A two-helix minibinder against a bacterial peptidoglycan binding-like protein

A phenylalanine on a surface loop was the most distinctive residue of this site, an aromatic ring in a region rich in serine, threonine and basic side chains. It belonged to a bacterial peptidoglycan binding-like domain-containing protein, the target for a series of 64-residue minibinder variants. All structures and changes in binding described here were computed by a model that rates predicted interfaces, and none was measured.

Target sequence: MMDFPELNRGDRGEAVVQLQTWLNRVGAMLKDDGDFGAATERAVRYAQGIAQHASTGTVDGALWSWLGSQPEPFPLLATNGLAFIAREETGGLNYYSLHTRWPHYPALASGVTIGVGYDLRFTTKSEFNRLWSPHLPPSHIRELEKDIGRKGSKTRVRELKKAGIEVPFDKAWKVFVEHTLPEYHGKTLGIYPTLNKLPDLCRSTLVSLVFNRGSSLNGERRREMRAIRGILVEADNPSYHKKKIKMLLADVEDELISMQRLWSPETGVYKRRQKEANLWRRGLQAW

Starting binder: LLELVNRAIQKVRYAQNDVKEPMEYVQEKAGGTKEGKEILDTLESILSELVKILLALKEIREKL

Computed backbone of the complex, before any changes:
């Protein structure tokens, strides 16, 4: 028997933070801000749907028990950190249900993209089938195969939407946790070898950066990503006390902000660098 | 062999990023001009070839 309070829209406090954290285990993509608002209610209904409970939008003991039994999705990153990454990739549950659930064409160089950042331009047929055939109808798999290795277009994604091809978020979340996130954690570790020594949210910050920018360190446009590597190398000194290490690691925030030089302030990528800088600072403060 | 193929894949992904960056720059600064559109078409052509190379390397890796 779990001893967790019933919760509903309008509630605030530590129990709501706990709820939001456990909802994030199943892909709710919430800020853990302790405020049971519209996003938290939507996430409760989403979790109730997965659990095959009534869609009440209110939290009872049965939902607490079901959430408590859900595994942490990826042990090398804090659940709330990977929720941040997924939220930045999808726009959150409401945006996903309205927009991202449909095949999309997010950028000039992209292919048709599905789920949480799965870009068909850069995948093989074998990988695509292995990851997605357990989750999507065979007819949808066959249609999406036509987009493998190809540049996307607004026309093509419109055709796919008209054909009813969508990705339910719980399936997108499974592929994200099982494949995409481990892949990007590995890419991040490849350029930042001390990644797993960092505080939880600092790890998530760097994985988010690599998710958005890739793992190349080449060229003038990547000078801040190289500077971050240098900071991490300097901070990895066994003679330094934690206070010294935190002082050195604080400079990573400045490098994330410096990257904003590359984009116009109204762009999502510009704003994402600020959110990542804030996440980094919070990770250090909690350490 | 697997390590050598993984290294080749990494180099190709780096090259793809080095093509995407000028594409973004040209799109932002000159995307409405005839000259800018011609540069973008060439860069897109290059990126498409790099994608073919990437996928061929991934197919080799899948057999290992």
């Amino acid at each position: 028997m779990m001893d967790f309070p019933e919760l509903n829209r309008g509630d605030r406090g530590e129990a709501v933070v706990q709820l939001q954290t456990w909802l994030n285990r199943v892909g709710a993509m919430l800020k853990d801000d302790g405020d049971f608002g519209a996003a938290t209610e939507r996430a409760v209904r989403y979790a109730q749907g997965i659990a095959q409970h009534a869609s009440t939008g209110t939290v009872d003991g049965a939902l607490w028990s079901w959430l408590g039994s859900q595994p942490e999705p990826f042990p090398l990153l804090a659940t709330n950190g990977l929720a941040f990454i997924a939220r930045e990739e999808t726009g959150g549950l409401n945006y996903y249900s309205l927009h991202t659930r449909w095949p999309h064409y997010p950028a000039l160089a992209s292919g048709v993209t599905i789920g949480v950042g799965y870009d068909l331009r850069f995948t093989t047929k074998s990988e695509f089938n292995r990851l997605w055939s357990p989750h999507l109808p065979p007819s949808h798999i066959r249609e999406l195969e036509k987009d493998i290795g190809r540049k996307g277009s607004k026309t093509r994604v419109r055709e796919l939407k008209k054909a009813g091809i969508e990705v339910p978020f719980d399936k997108a979340w499974k592929v994200f946790v099982e494949h995409t996130l481990p892949e990007y954690h590995g890419k991040t570790l490849g350029i930042y070898p001390t990644l797993n020594k960092l505080p939880d949210l600092c790890r998530s910050t760097l994985v988010s950066l690599v998710f958005n920018r890739g793992s190349s360190l080449n060229g003038e446009r990547r000078r801040e990503m190289r500077a971050i590597r240098g900071i991490l190398v300097e901070a990895d000194n066994p003679s330094y006390h934690k206070k010294k290490i935190k002082m050195l690691l604080a400079d990573v925030e400045d490098e994330l902000i410096s990257m904003q030089r590359l984009w116009s302030p109204e762009t999502g990528v510009y704003k994402r660098r600020q959110k990542e800088a804030n996440l980094w600072r919070r990770g250090l403060q909690a350490w | 062999l697997l390590e050598l193929v993984n290294r080749a894949i990494q180099k190709v992904r780096y090259a793809q990023n080095d093509v995407k960056e000028p594409m973004e720059y040209v799109q932002e600064k000159a995307g409405g001009t005839k000259e800018g559109k011609e540069i973008l078409d060439t860069l897109e052509s290059i990126l498409s070839e790099l994608v073919k190379i990437l996928l061929a390397l991934k197919e080799i890796r899948e057999k290992l």

Below, residues numbered up to 64 are the binder's, and those above 100 are the target's. Each step was made on the template, meaning the best design so far, and compared with it.

The first step, p.Gln27Tyr + p.Ser48Trp, came out behind in the prediction and was dropped. Tyr27 rested against target Leu108, which the glutamine had only grazed, while Trp48 gave up the serine's hydrogen bond to target Arg121. That lost bond may have outweighed the added packing, but the edits were not tested separately.

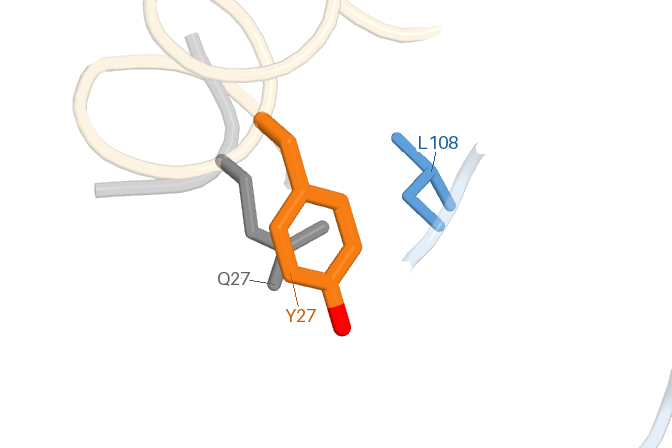
The p.Gln27Tyr edit beside target Leu108, with the old side chain in gray, the new one in orange and the target in blue. Each close-up shows one of several predicted models, with close polar atoms joined by dashes; the text follows the consensus of the predictions, so the two can differ.

With p.Leu55Thr, the modelled interaction got weaker, so the leucine stayed. It had lain against target Phe122, the loop phenylalanine, and Thr123. The shorter, more polar threonine hardly reached the loop, and neighboring Leu54 lost its contact with Phe122 too. A new hydrogen bond from Asp18 to target Asn218 apparently could not make up for uncovering the ring.

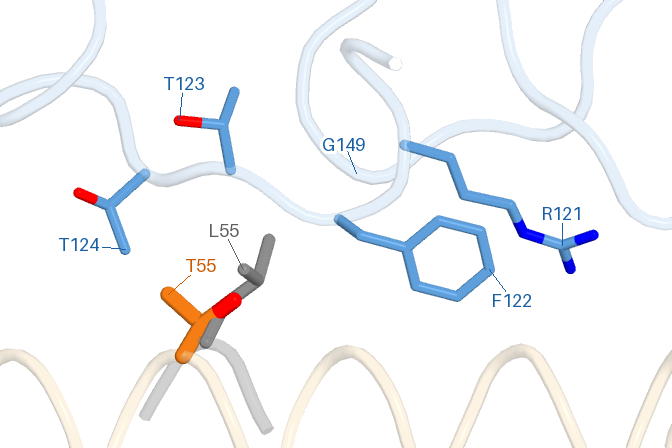
The p.Leu55Thr edit with target Arg121 to Thr124 and Gly149.

Next came p.Leu54Phe, which was superior by the score and became the template. Both side chains touched target Phe122, but an aromatic ring plausibly offered it a broader surface. Further along the second helix, Lys58 traded its packing against target Thr124 for a salt bridge with Glu127, and Glu59 met Thr124. These shifts may also have helped, although Glu62 now sat near the like charge of Glu127.

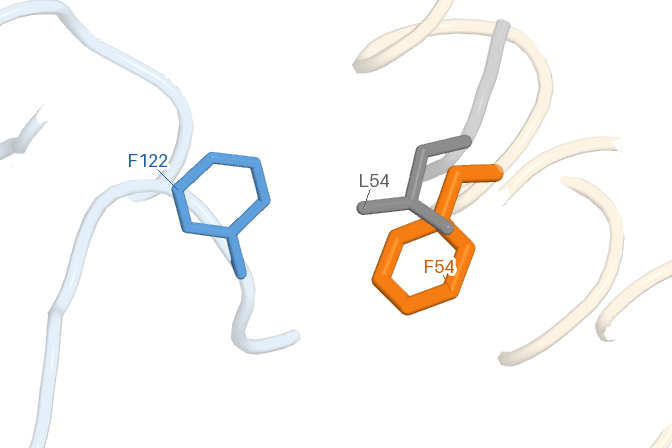
The p.Leu54Phe edit beside target Phe122.

The pair p.Glu21Trp + p.Glu59Trp fell far behind in the prediction and was discarded. Trp21 leaned on target Arg221 as the glutamate had, while Trp59 kept little of the contact with Thr124. Removing a negative charge beside target Arg221 and Arg222 was a likely cost, though either bulky ring could have contributed.

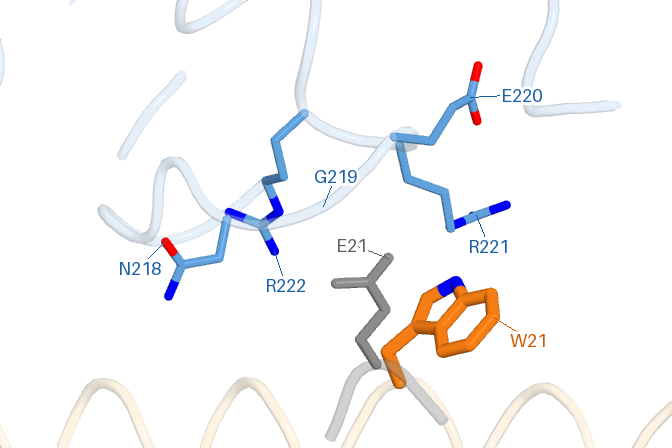
The p.Glu21Trp edit with the target stretch from Asn218 to Arg222.

After p.Ser48Glu + p.Phe54Met, the modelled interaction was much weaker, and the template stood. Glu48 might have been expected to pair with target Arg121, but it scarcely touched it, and the serine's hydrogen bond was gone. Met54 made no lasting contact with the target, Leu55 came away from Phe122 and Thr123, and Lys58 lost its salt bridge. Together the edits seemed to loosen the second helix from the loop.

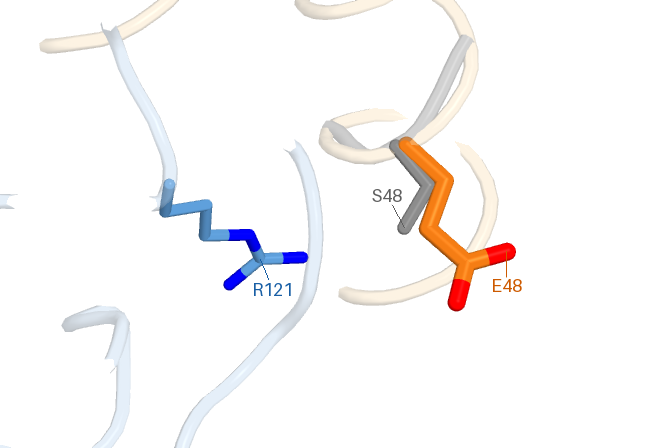
The p.Ser48Glu edit beside target Arg121.

The single edit p.Leu55His was far inferior by the score and was not kept. Histidine hydrogen-bonded to the backbone of target Thr123 and touched Thr124, but gave up the leucine's packing against Phe122. Lys58 also lost its bond to the Phe122 backbone. A polar contact appeared to be a poor exchange for nonpolar cover here.

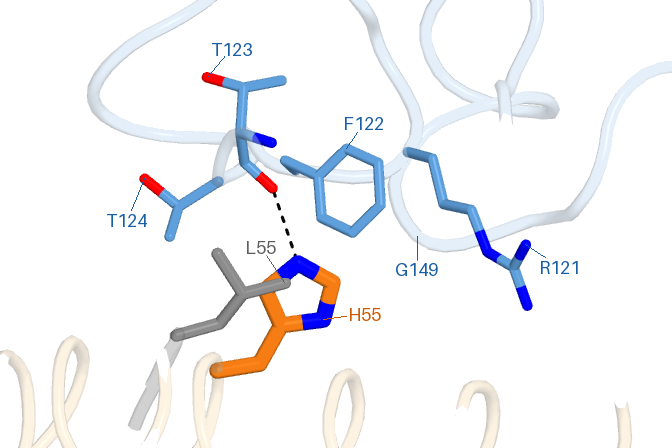
The p.Leu55His edit with target Arg121 to Thr124 and Gly149.

On the first helix, p.Glu21Arg came out behind in the prediction, leaving the template unchanged. Where glutamate had rested against target Arg221, the arginine brought two positive charges together, so repulsion was the simplest reading.

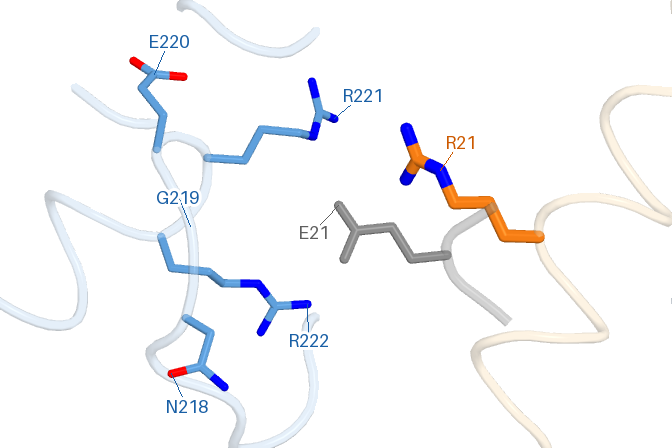
The p.Glu21Arg edit with target Asn218 to Arg222.

The step p.Arg13Gly + p.Asn17Thr made the modelled interaction stronger, and both edits were carried forward. Arg13 had pressed close to target Lys187, another positive residue, whereas glycine made no steady contact. Thr17 touched target Ser216 much as asparagine had. Nearby, Asp18 gained a hydrogen bond to Ser216, and Glu21 a salt bridge with target Arg213. Relief of charge repulsion was a reasonable explanation, though the threonine's share could not be separated.

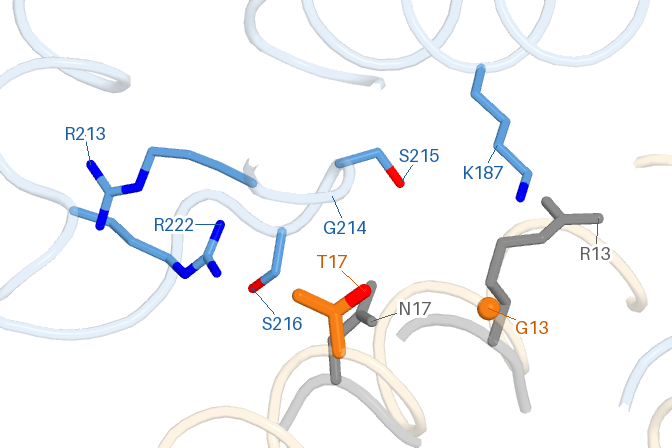
The edits p.Arg13Gly + p.Asn17Thr with target Lys187, Arg213 to Ser216 and Arg222.

The charge reversal p.Glu59Arg finished about level by the score, and the template kept its glutamate. Both side chains merely brushed target Thr124, which suggested that charge mattered little at this edge of the interface.

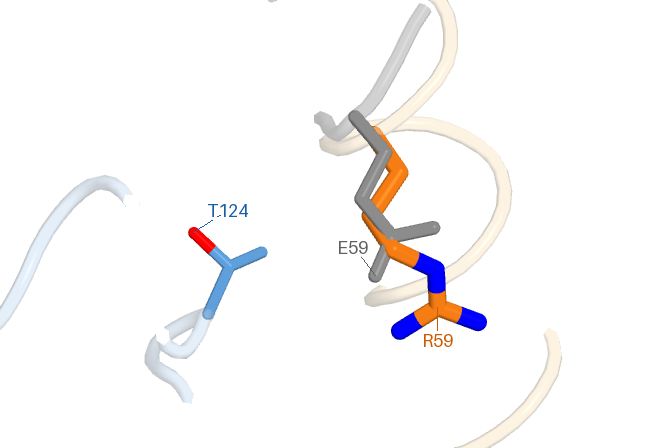
The p.Glu59Arg edit beside target Thr124.

With p.Leu55Asn, the design came out far behind in the prediction and was set aside. Asparagine made hydrogen bonds to the backbone of target Arg121 and Thr123 in place of the leucine's packing. Threonine, histidine and asparagine had each lost the contact with Phe122, pointing to a need for nonpolar bulk at position 55.

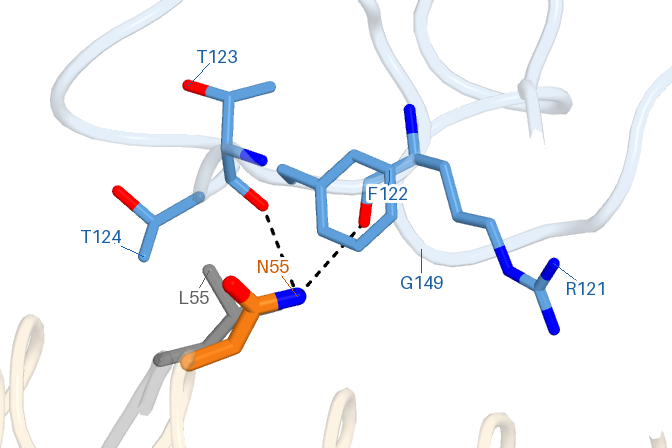
The p.Leu55Asn edit with target Arg121 to Thr124 and Gly149.

The combination p.Gly13Glu + p.Tyr14His + p.Thr17Asn + p.Glu21Asp was superior by the score and became the template. Glu13 formed a salt bridge with target Lys187, where glycine had offered nothing. His14 kept the tyrosine's packing against target Ser215 and Ser216 and added hydrogen bonds to the side chain and backbone of Ser215. The restored Asn17 now bonded to the backbone of both serines and also touched Gly214 and Arg222.

The shorter Asp21 kept the salt bridge with target Arg222 but not those with Arg213 and Arg221, although it lay against the latter. Meanwhile, Glu24 paired with Arg221 and hydrogen-bonded to target Trp263. The first helix seemed better matched to this polar, basic surface, but no single edit could take the credit.

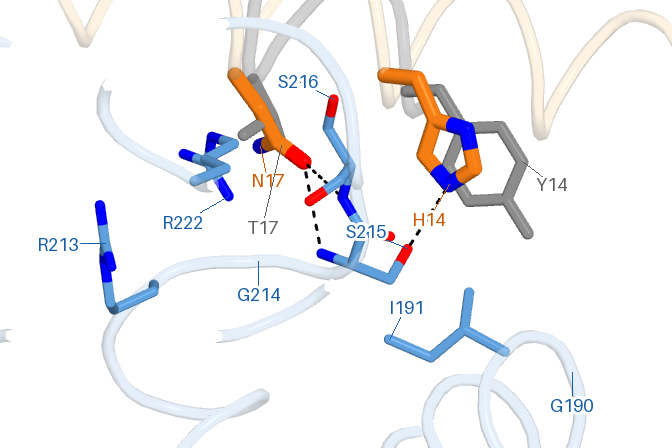
The edits p.Tyr14His + p.Thr17Asn with target Gly190, Ile191, Arg213 to Ser216 and Arg222.

Under p.Glu13Lys + p.Glu28Tyr + p.Leu47Ile + p.Glu62Gly, the modelled interaction got much weaker, and none of the edits was retained. Lys13 put a positive charge back beside target Lys187, and Tyr28 lost the hydrogen bonds to Ser264. Ile47 gave up the leucine's fit against target Ala109 and Arg121, while Gly62 let go of Thr124. Every edit removed an interaction, so the cost may well have been shared.

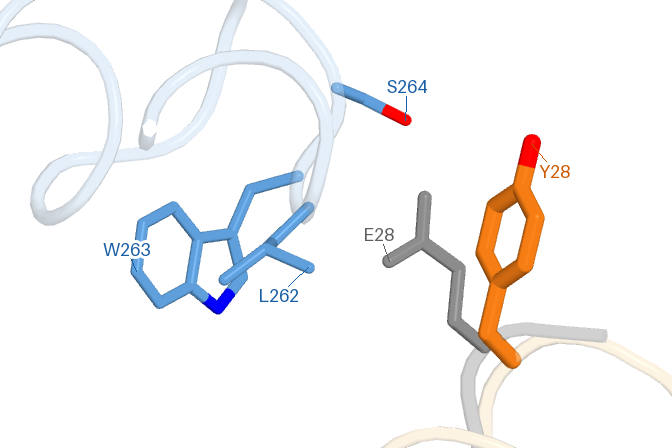
The p.Glu28Tyr edit with target Leu262, Trp263 and Ser264.

On its own, p.Glu28Phe roughly tied with the template in the prediction and was not adopted. The ring settled against target Trp263 instead of hydrogen-bonding to Ser264, and Met23 picked up a contact with target Ala109. The new packing presumably offset the lost polar bonds.

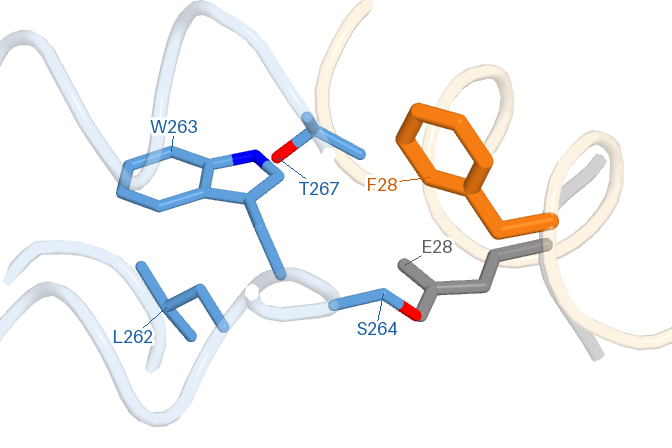
The p.Glu28Phe edit with target Leu262 to Ser264 and Thr267.

The set p.Lys20Tyr + p.Glu24Asp + p.Glu28Asn + p.Leu47Trp was inferior by the score and was left out. Tyr20 kept target Ala109 but exchanged Phe122 for Leu108, and Gln16 lost Phe122 as well. Asp24 preserved the bonds to target Arg221 and Trp263 without the glutamate's packing, and Asn28 no longer bonded to Ser264. Trp47 reached Phe122 and the Ala109 backbone but left Arg121. Its gains apparently did not cover the combined losses.

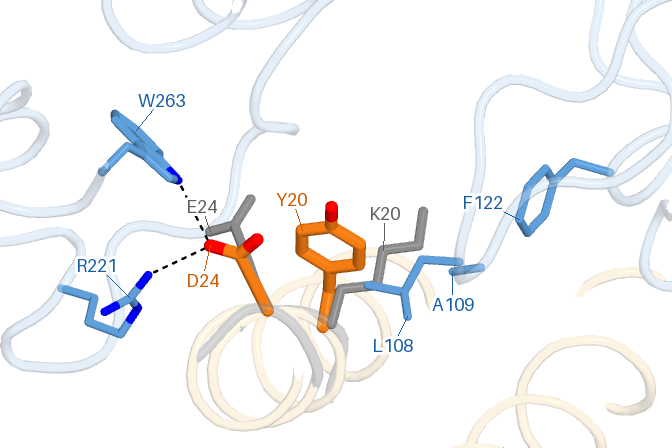
The edits p.Lys20Tyr + p.Glu24Asp with target Leu108, Ala109, Phe122, Arg221 and Trp263.

The best design overall was the template from the eleventh step. It differed from the start by p.Arg13Glu + p.Tyr14His + p.Glu21Asp + p.Leu54Phe and came out far ahead of it in the prediction, with a confidently modelled interface.

Final binder: LLELVNRAIQKVEHAQNDVKDPMEYVQEKAGGTKEGKEILDTLESILSELVKIFLALKEIREKL

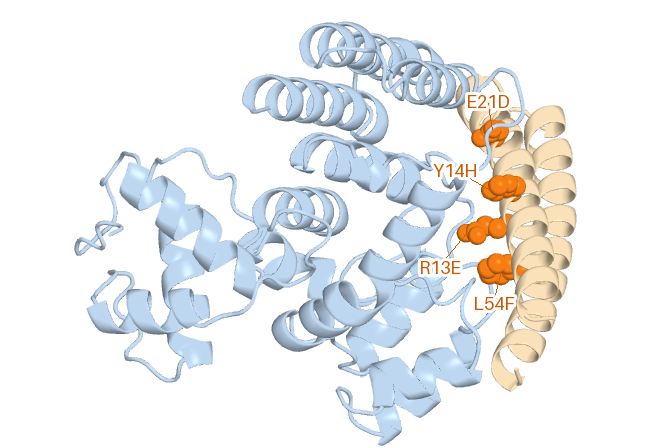
The whole final complex, with the target in pale blue, the binder in pale orange and the side chains that differ from the start as orange spheres.

Taken together, the predictions favored a nonpolar cradle for target Phe122, with phenylalanine at binder position 54 and leucine at 55, joined by Val51, Gln16 and Lys20. Beside target Arg121 they favored keeping Leu47 and the small hydrogen-bonding Ser48, although these were only changed alongside other edits. On the first helix, the preferred design placed acidic residues at 13, 21 and 24, facing target Lys187, Arg222 and Arg221, and hydrogen-bonding histidine and asparagine at 14 and 17, facing Ser215 and Ser216. Position 28 accepted glutamate or phenylalanine, and 59 glutamate or arginine. The choices to avoid, by these predictions, were positive charges at 13 or 21 and polar residues at 55, even ones that made new hydrogen bonds.